# Mutating an antibody Fv against a carboxypeptidase-like regulatory domain

The target was a carboxypeptidase-like regulatory domain-containing protein from Bacteroidota, possibly represented here by a single domain.

Target sequence: MVITGKVTDQTTGEALTGVKVALEGSDMKAYTDFDGVFRFENVKPGEYDLTATFISYNRNEVHKFNPGRDGTHLEIKMQTAY

Starting Fv: VH: QVQLVQSGAEVKKPGSSVKVSCKASGGTLGNLVVSWVRQAPGQGLEWMGWILVVSGKANYAQKFQGRVIITADESSNTAYMELNSLKSEDTAVYYCAKYQYLRDPKNPGHLSLVEQIWGQGTMVTVSS VL: DIVLTQTPLSLPVSLGDQASISCRSSQSLLYSSGRSSLHWYLQKPGQSPKLLIYKASLRLSGVPDRFSGSGSGTDFTLKISRVEAEDLGVYFCSQRKQSSPLTFGAGTKLELK

Predicted structure:
């Protein structure tokens, strides 16, 4: 199955490019594109944690994500670290 | 400051291909986007595609889909645009442009991704 | 696609004149921050485009303060308070709210009368 998502700045709503998104519990990682979109293909059924890492922003964590239960599209809103 | 230096002008015959290079100096291409834009003589700017350098993922304008290949080589700090099956209407100056994050002075800590750095351009002439 | 419409396409001026260039977007370029994803470039003859103003009103470092940008959402204006010879060339607006495709205005040629 495919997981897609979008990463934006929580305050401004601007799409964030080059954000590393890791699908924990697998070795899969992706980077957000120019529209802030990331995509994981061929994801096995299961429960995962996701982490989003970007310079000058706090690390964002999504816990216990199950694409079969929770849907296959994620919205990640990142907060600046200041 | 990063500068983008493009390969030299080329004269090509119809049906051939061209590969334009865009090398970053004084810094890196980084994890960000490089866009390719062309300008036919006396005309405006036409977007061709972009590449997310860190992933190698490229996205192409529909007009060029199937004829253009955009790549990046992080080790040589160089992006490339290859245009195949050249026609006379492909005669243009070809630009690479690198996006950088710029600070918003009223929202410190928040960044805007903005095209700031353009290469000098590469003239490609397609003629018999 | 987001279409940017510039007016006028040609703007003849005398040195020292005030110049005003309009860019209208077919869709809102507004972010929740109150900033708009609209940028202004100058392309002098034989040169690559150079960024002047980003997010509608923010001047890039080194750009003279006679350049000012205003507007929000769909309607934007670039003003030059006193045109100098180095300001002559073609001005483009661009948007990046939608990246595929990236789009540009057709350009406004600022030229001597």
């Amino acid at each position: 199955m495919v997981i897609t998502g979008k990463v934006t700045d929580q305050t401004t709503g601007e799409a964030l490019t080059g954000v590393k998104v890791a699908l924990e519990g697998s070795d899969m990682k992706a980077y957000t594109d120019f529209d802030g979109v990331f995509r994981f293909e061929n994801v096995k059924p299961g429960e995962y944690d996701l982490t989003a890492t970007f310079i000058s922003y706090n690390r964002n964590e999504v816990h216990k994500f199950n694409p079969g239960r929770d849907g296959t599209h994620l919205e990640i809103k990142m907060q600046t670290a200041y | 400051q990063v500068q983008l230096v493009q390969s030299g002008a080329e004269v090509k015959k119809p049906g051939s291909s061209v590969k334009v290079s865009c090398k970053a100096s004084g810094g890196t291409l980084g994890n960000l986007v490089v866009s390719w834009v062309r300008q036919a003589p006396g005309q405006g700017l036409e977007w061709m595609g972009w590449i997310l350098v860190v992933s190698g993922k490229a996205n192409y304008a529909q007009k060029f889909q199937g004829r253009v290949i955009i790549t990046a080589d992080e080790s040589s700090n160089t992006a490339y645009m290859e245009l195949n099956s050249l026609k006379s209407e492909d005669t243009a100056v070809y630009y690479c442009a690198k996006y950088q994050y710029l600070r918003d002075p009223k929202n410190p800590g928040h960044l805007s991704l903005v095209e700031q750095i353009w290469g000098q351009g590469t003239m490609v002439t397609v003629s018999s | 696609d987001i279409v940017l419409t510039q007016t006028p396409l040609s703007l003849p001026v005398s040195l020292g004149d005030q110049a005003s260039i309009s860019c209208r977007s077919s869709q809102s370029l507004l972010y929740s921050s109150g900033r708009s994803s609209l940028h202004w470039y100058l392309q002098k003859p034989g040169q690559s485009p150079k960024l002047l103003i980003y997010k509608a009103s923010l001047r890039l470092s080194g750009v003279p303060d006679r350049f000012s940008g205003s507007g929000s959402g769909t309607d934007f204006t670039l003003k030059i308070s006193r045109v100098e010879a180095e300001d002559l060339g073609v001005y483009f607006c661009s948007q990046r709210k939608q990246s595929s495709p990236l789009t540009f205005g057709a350009g406004t040629k600022l030229e001597l009368k």

The target site comprised loop residues T11 to T17, F34, D35, F54, S56, Y57, T80 and Y82, and strand residues G18 and Y31 to D33. Numbering runs sequentially along each chain and follows no antibody scheme. All structures and binding effects below were computed, not measured. Each variant was built on and compared with the template, the best design up to that point.

## 1. Heavy 50 and 112

The heavy chain received W to V at position 50 and S to N at position 112. W50, in CDR-H2, had packed against target D33 and F34, while S112, in CDR-H3, grazed E14. Predicted binding resembled that of the starting design, which remained the template.

V50 kept only F34, and N112 still grazed E14. Heavy L52 and N59 gained contact with target F34, perhaps offsetting losses that included heavy K57's salt bridge to D33.

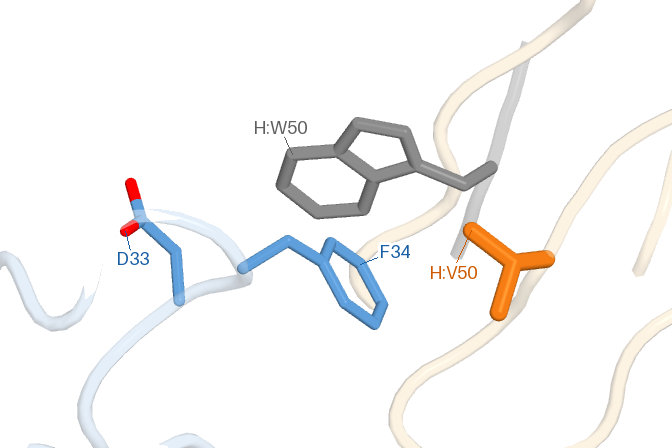
Heavy W to V at position 50 near target D33 and F34, with the old side chain gray, the new one orange and target residues blue. The close-ups each come from a single predicted structure, whose polar contacts are dashed; the discussion ignores those that don't recur across predictions.

## 2. Heavy 33 and 52

The heavy mutations were V to I at position 33 and L to F at position 52. V33, in CDR-H1, had rested on target F34, and L52, in CDR-H2, lay loosely beside T17, G18 and Y31 to D33. The modelled interaction suffered, and the variant was dropped.

No reliable pose emerged. Crowding by either larger side chain was possible but could not be confirmed.

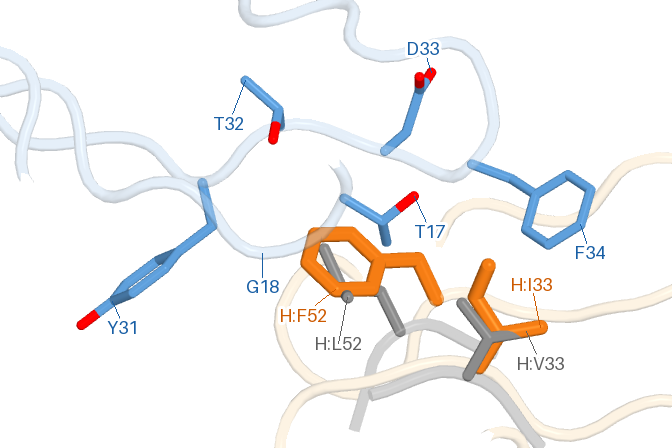
Heavy V to I at position 33 and L to F at position 52, with target T17, G18 and Y31 to F34.

## 3. Heavy 99 and light 33

This variant combined Y to F at heavy position 99 with S to G at light position 33. Heavy Y99 had packed against target F34, and light S33, in CDR-L1, against T12. The pair strengthened predicted binding, and the variant became the template.

Heavy F99 retained target F34, while light G33 only brushed T11 and T12. Heavy R103 gained a hydrogen bond to target S56, although heavy H110 lost one to D9. Either a less polar neighbor for F34 or a more flexible light-chain loop may have helped.

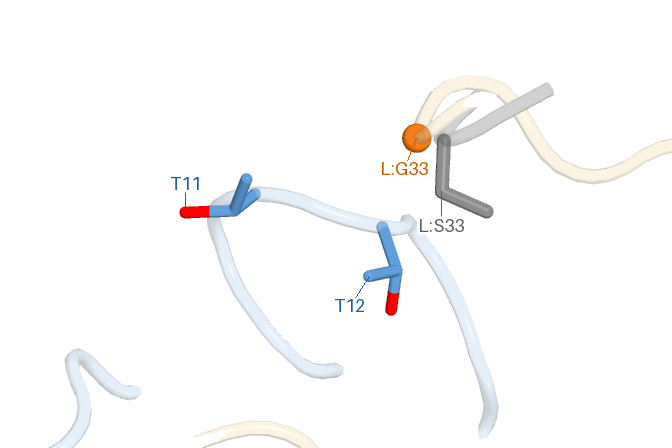
Light S to G at position 33, beside target T11 and T12.

## 4. Heavy 113 and light 33

L to E at heavy position 113 accompanied G to D at light position 33. Heavy L113, in CDR-H3, had contacted target T17 and F34, and light G33 had skimmed T11 and T12. The variant was predicted to grip more loosely than the template and was discarded.

Heavy E113 hydrogen-bonded to target T17 but left F34, and light D33 packed against T12. The new bonds may not have repaid the lost hydrophobic contact, or the added charges may have suited this acidic site poorly.

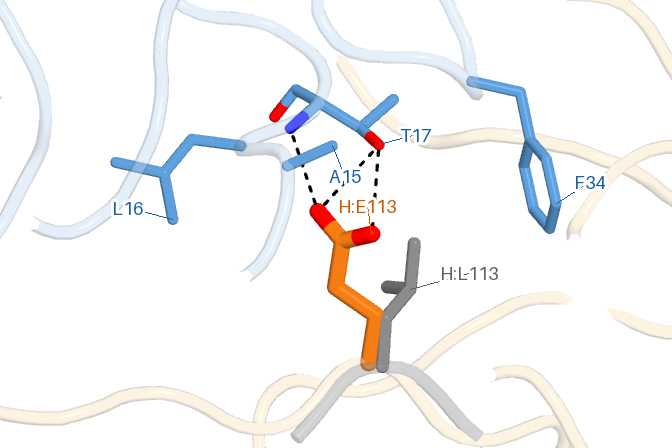
Heavy L to E at position 113, with target A15, L16, T17 and F34.

## 5. Heavy 111 and light 99

The mutations were L to I at heavy position 111 and S to I at light position 99. Heavy L111 had lightly touched target E14 and Y57, while light S99, in CDR-L3, packed against F34 and hydrogen-bonded to D35. Computed binding moved downward, so the template stood.

The complex could not be placed with confidence. Isoleucine lacks serine's hydroxyl, which offered one possible explanation.

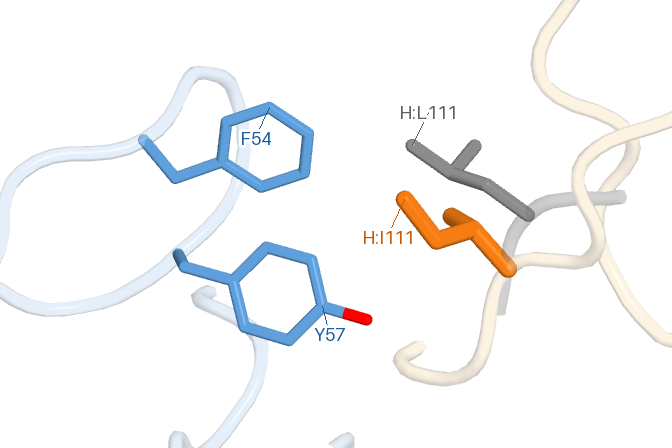
Heavy L to I at position 111, near target F54 and Y57.

## 6. Heavy 33 and 101

The heavy chain carried V to T at position 33 and Y to F at position 101. V33 had contacted target F34, and Y101, in CDR-H3, had packed against F54 and hydrogen-bonded to the T17 backbone. These mutations produced looser predicted binding and were not kept.

T33 merely grazed target T17. F101 lay against F54, I55 and Y57 without the hydrogen bond, and heavy L113 and R103 lost contacts. Removing the tyrosine hydroxyl may have unmoored the loop, though T33 could also have contributed.

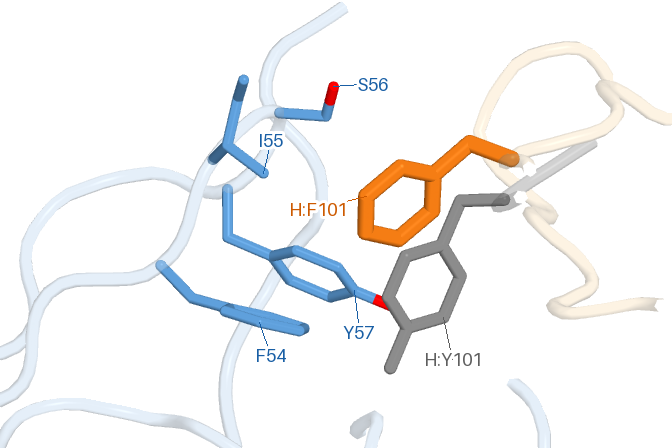
Heavy Y to F at position 101, with target F54 to Y57 and the old binder overlaid on the new pose.

## 7. Heavy 54 and 110

V to I at heavy position 54 was paired with H to L at heavy position 110. V54, in CDR-H2, had packed against target Y31, and H110 against T11 and T12. Predicted binding surpassed that of the template, which this variant replaced.

I54 stayed on target Y31, whereas L110 only brushed T12. Isoleucine may have covered the aromatic ring better, but the contacts did not clearly explain the gain.

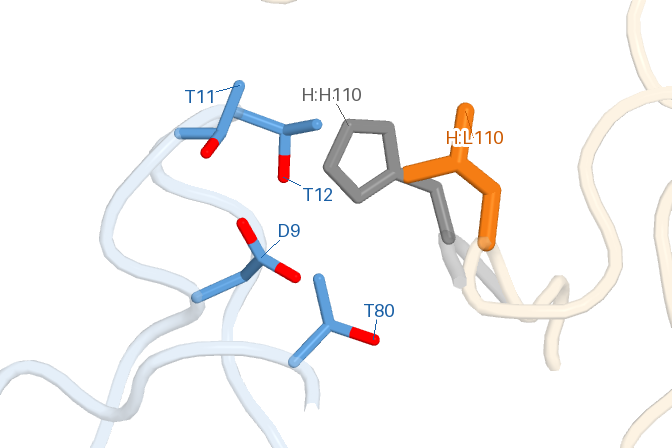
Heavy H to L at position 110, with target D9, T11, T12 and T80.

## 8. Heavy 54 and 113

The heavy mutations were I to T at position 54 and L to M at position 113. I54 had rested on target Y31, and L113 on T17 and F34. The modelled interaction suffered greatly, and neither mutation was retained.

M113 preserved both contacts, but T54 scarcely reached Y31. Lost hydrophobic packing there was a plausible cause, although a cost from the flexible methionine was not excluded.

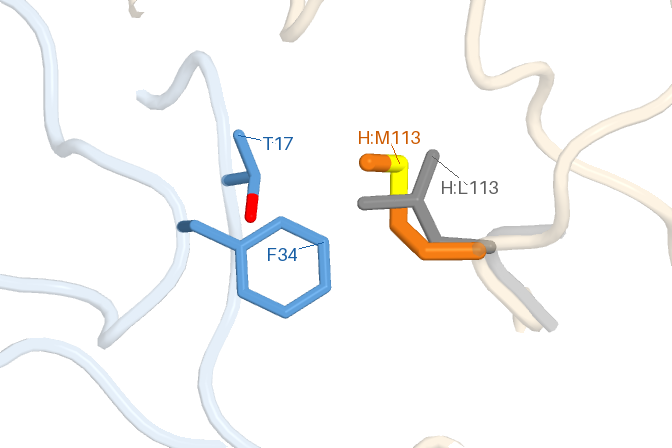
Heavy L to M at position 113, beside target T17 and F34.

## 9. Heavy 101 and light 32

This variant had Y to W at heavy position 101 and S to E at light position 32. Heavy Y101 had engaged target F54 and the T17 backbone, and light S32 shared a backbone hydrogen bond with T12. The pair weakened predicted binding sharply and was set aside.

Light E32 kept its backbone bond, while heavy W101 packed against target T17 and F54 without hydrogen bonding. That loss, or a new negative charge near target E14, may have been responsible.

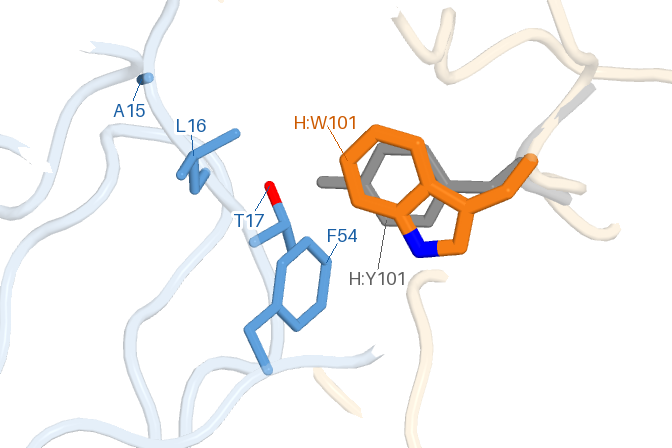
Heavy Y to W at position 101, with target A15, L16, T17 and F54.

## 10. Heavy 101

The sole mutation was Y to L at heavy position 101, where tyrosine had linked target F54 and the T17 backbone. The variant was expected to hold the target more loosely, leaving the template unchanged.

The pose shifted, L101 moved onto target I55, and heavy F99 and light L102 both lost F34. This isolated change suggested that tyrosine helped set the binding orientation, consistent with the loss of its hydrogen bond in the F and W variants.

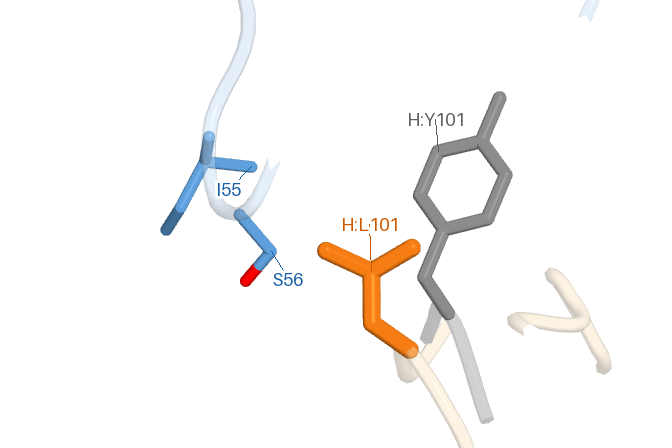
Heavy Y to L at position 101, with target I55 and S56 and the old binder overlaid on the new pose.

## 11. Light 31 and 32

The light chain received Y to K at position 31 and S to Y at position 32. Y31 had packed against target G13 and E14, and S32 had bonded to the T12 backbone. Modelled binding fell steeply, and the variant was dropped.

K31 barely reached target E14 despite its complementary charge, and Y32 contacted G13 without the backbone bond. Together they probably spoiled the fit between the two loops.

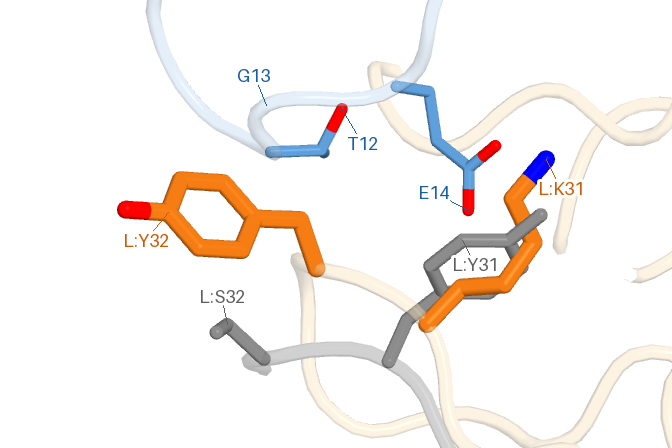
Light Y to K at position 31 and S to Y at position 32, with target T12 to E14 and the old binder overlaid on the new pose.

## 12. Heavy 57 and light 99

K to Y at heavy position 57 was combined with S to I at light position 99. Heavy K57 had formed a salt bridge with target D33, and light S99 had contacted F34 and hydrogen-bonded to D35. The combination produced much looser predicted binding and was discarded.

Heavy Y57 made no stable contact, and light I99 only packed against target F34 and D35. Depriving both aspartates of these polar partners likely accounted for the decline.

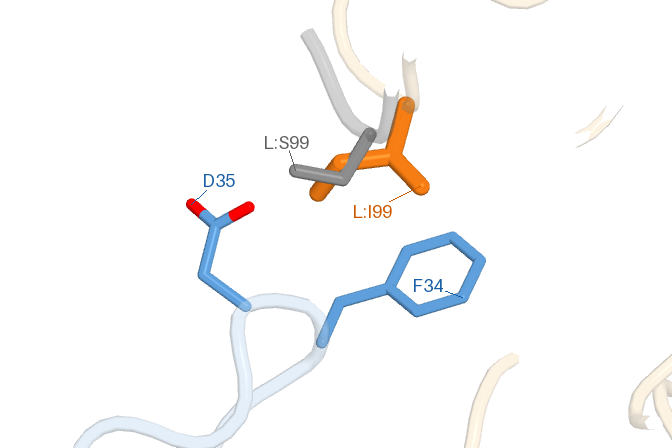
Light S to I at position 99, beside target F34 and D35.

## 13. Heavy 33 and 99

The heavy mutations were V to Q at position 33 and F back to Y at position 99. Both old residues had packed against target F34. Predicted binding trailed far behind that of the template, which was retained.

No dependable pose was obtained. Because the starting design had accommodated Y99, the longer, polar glutamine was the likelier culprit.

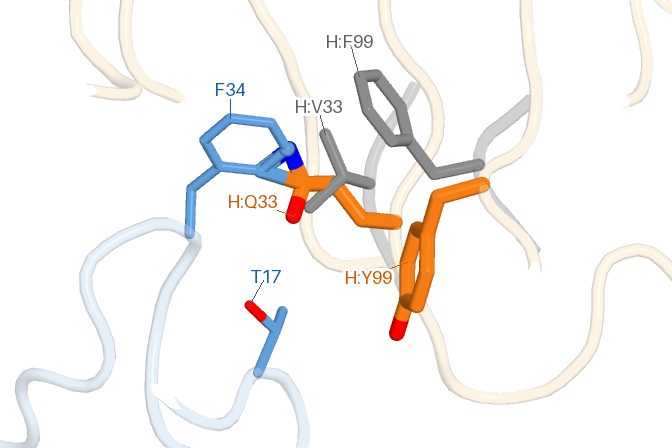
Heavy V to Q at position 33 and F to Y at position 99, with target T17 and F34.

## 14. Heavy 54 and 113

The heavy chain carried I to W at position 54 and L to S at position 113. I54 had contacted target Y31, and L113 had spanned T17 and F34. The computed interaction deteriorated severely, and the template stood.

The pose was uncertain. Tryptophan may have been too bulky, or serine too small and polar to replace leucine.

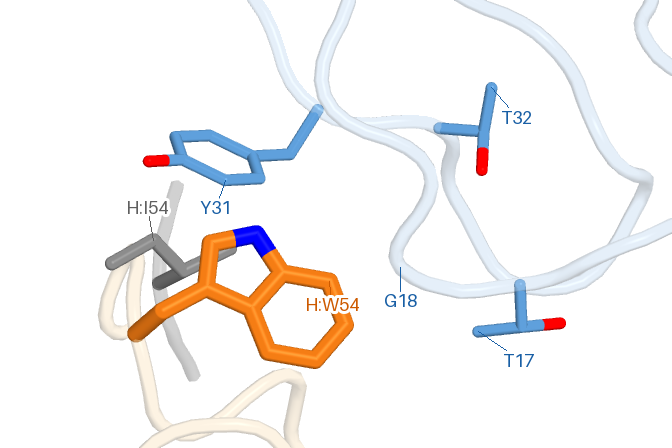
Heavy I to W at position 54, with target T17, G18, Y31 and T32.

## 15. Heavy 31 and 107

N to I at heavy position 31, in CDR-H1, accompanied N to R at heavy position 107, in CDR-H3. Neither asparagine had touched the target consistently. The mutations strengthened predicted binding and entered the template.

I31 grazed target Y31, and R107 grazed T11. Such faint contacts explained little, though added positive charge may have complemented the acidic site.

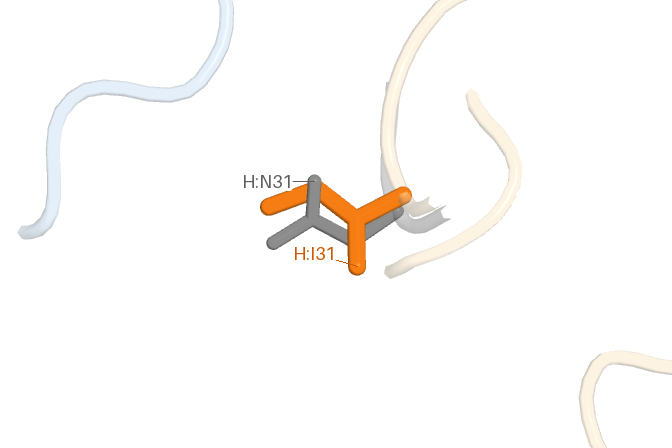
Heavy N to I at position 31, with no target residue near enough to draw.

## 16. Heavy 104

The only mutation was D to H at heavy position 104, a CDR-H3 residue without stable target contact. The variant was predicted to grip more tightly and became the template.

H104 also stayed clear of the target. However, light G33 gained a backbone hydrogen bond with target T12, and light R35 a salt bridge with E14. The effect was presumably indirect, through loop shape or reduced negative charge.

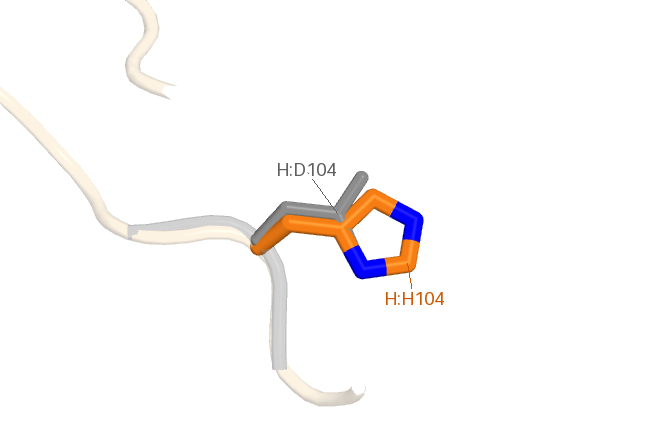
Heavy D to H at position 104, with no target residue near enough to draw.

## 17. Heavy 52 and light 55

This variant combined L to F at heavy position 52 with K to P at light position 55. Heavy L52 had packed against target D33, and light K55, in CDR-L2, had formed a salt bridge with E14. Modelled binding moved sharply downward, and the pair was not kept.

Heavy F52 spread across target Y31 to D33, but light P55 lost E14, and heavy K57 lost its bridge to D33. The missing ion pairs probably outweighed the added packing.

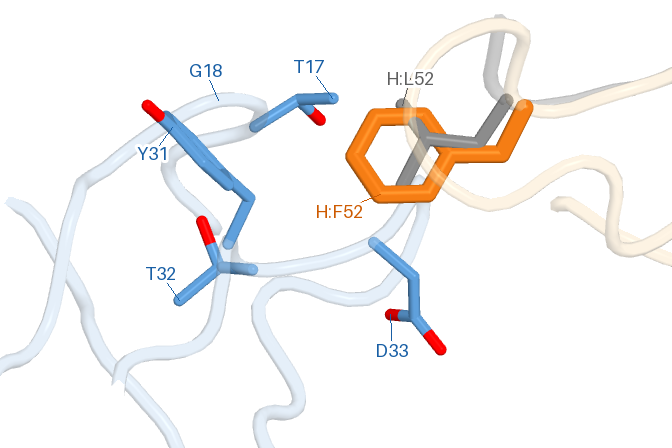
Heavy L to F at position 52, with target T17, G18 and Y31 to D33.

## 18. Heavy 52 and light 99

L to F at heavy position 52 was paired with S to P at light position 99. Heavy L52 had rested on target D33, while light S99 contacted F34 and hydrogen-bonded to D35. These mutations produced looser predicted binding and were discarded.

Heavy F52 again covered target Y31 to D33, and light P99 touched F34 and D35 without hydrogen bonding. Either the missing bond or crowding by phenylalanine could have been responsible, since neither mutation was tested alone.

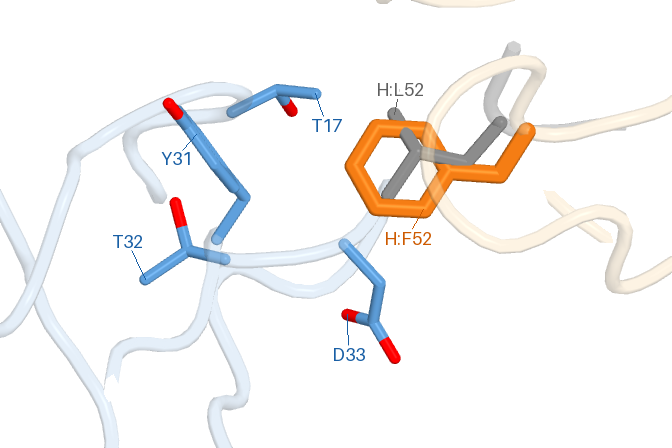
Heavy L to F at position 52, with target T17 and Y31 to D33.

## The final design

Variant 16 was the best overall, with a confidently modelled interface and far better predicted binding than the start. It carried heavy I31, I54, F99, H104, R107 and L110, together with light G33.

Final sequence: VH: QVQLVQSGAEVKKPGSSVKVSCKASGGTLGILVVSWVRQAPGQGLEWMGWILVISGKANYAQKFQGRVIITADESSNTAYMELNSLKSEDTAVYYCAKFQYLRHPKRPGLLSLVEQIWGQGTMVTVSS VL: DIVLTQTPLSLPVSLGDQASISCRSSQSLLYSGGRSSLHWYLQKPGQSPKLLIYKASLRLSGVPDRFSGSGSGTDFTLKISRVEAEDLGVYFCSQRKQSSPLTFGAGTKLELK

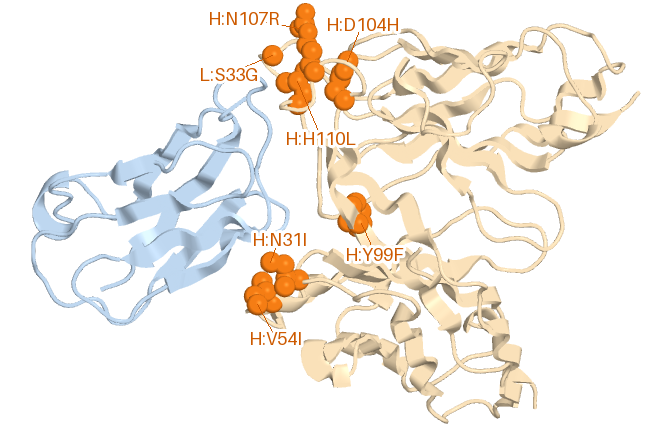
The final complex, with the target pale blue, the binder pale orange and side chains differing from the start as orange spheres.

## What the predictions favored

The predictions favored a largely hydrophobic enclosure for target F34, formed by heavy V33, W50, F99 and L113 and light L102. Heavy 50 tolerated valine in one paired variant. Medium-sized aliphatic residues suited heavy 52 and 54, against target D33 and Y31. Tyrosine was preferred at heavy 101, where it both packed against target F54 and bonded to the T17 backbone.

The target's acids favored polar partners: heavy K57 for D33, light K55 and R35 for E14, and light S99 for D35. Light Y31 and G33 fitted the target's T12 to E14 loop, while heavy R103 hydrogen-bonded to S56 and Y82.

The results argued against removing these polar partners, adding acidic residues, enlarging heavy 52, or replacing heavy V33, Y101 or L113. Most mutations came in pairs, so their individual effects remained uncertain. Extra contact alone did not ensure better predicted binding, and some gains came from peripheral changes that made the binder less negative.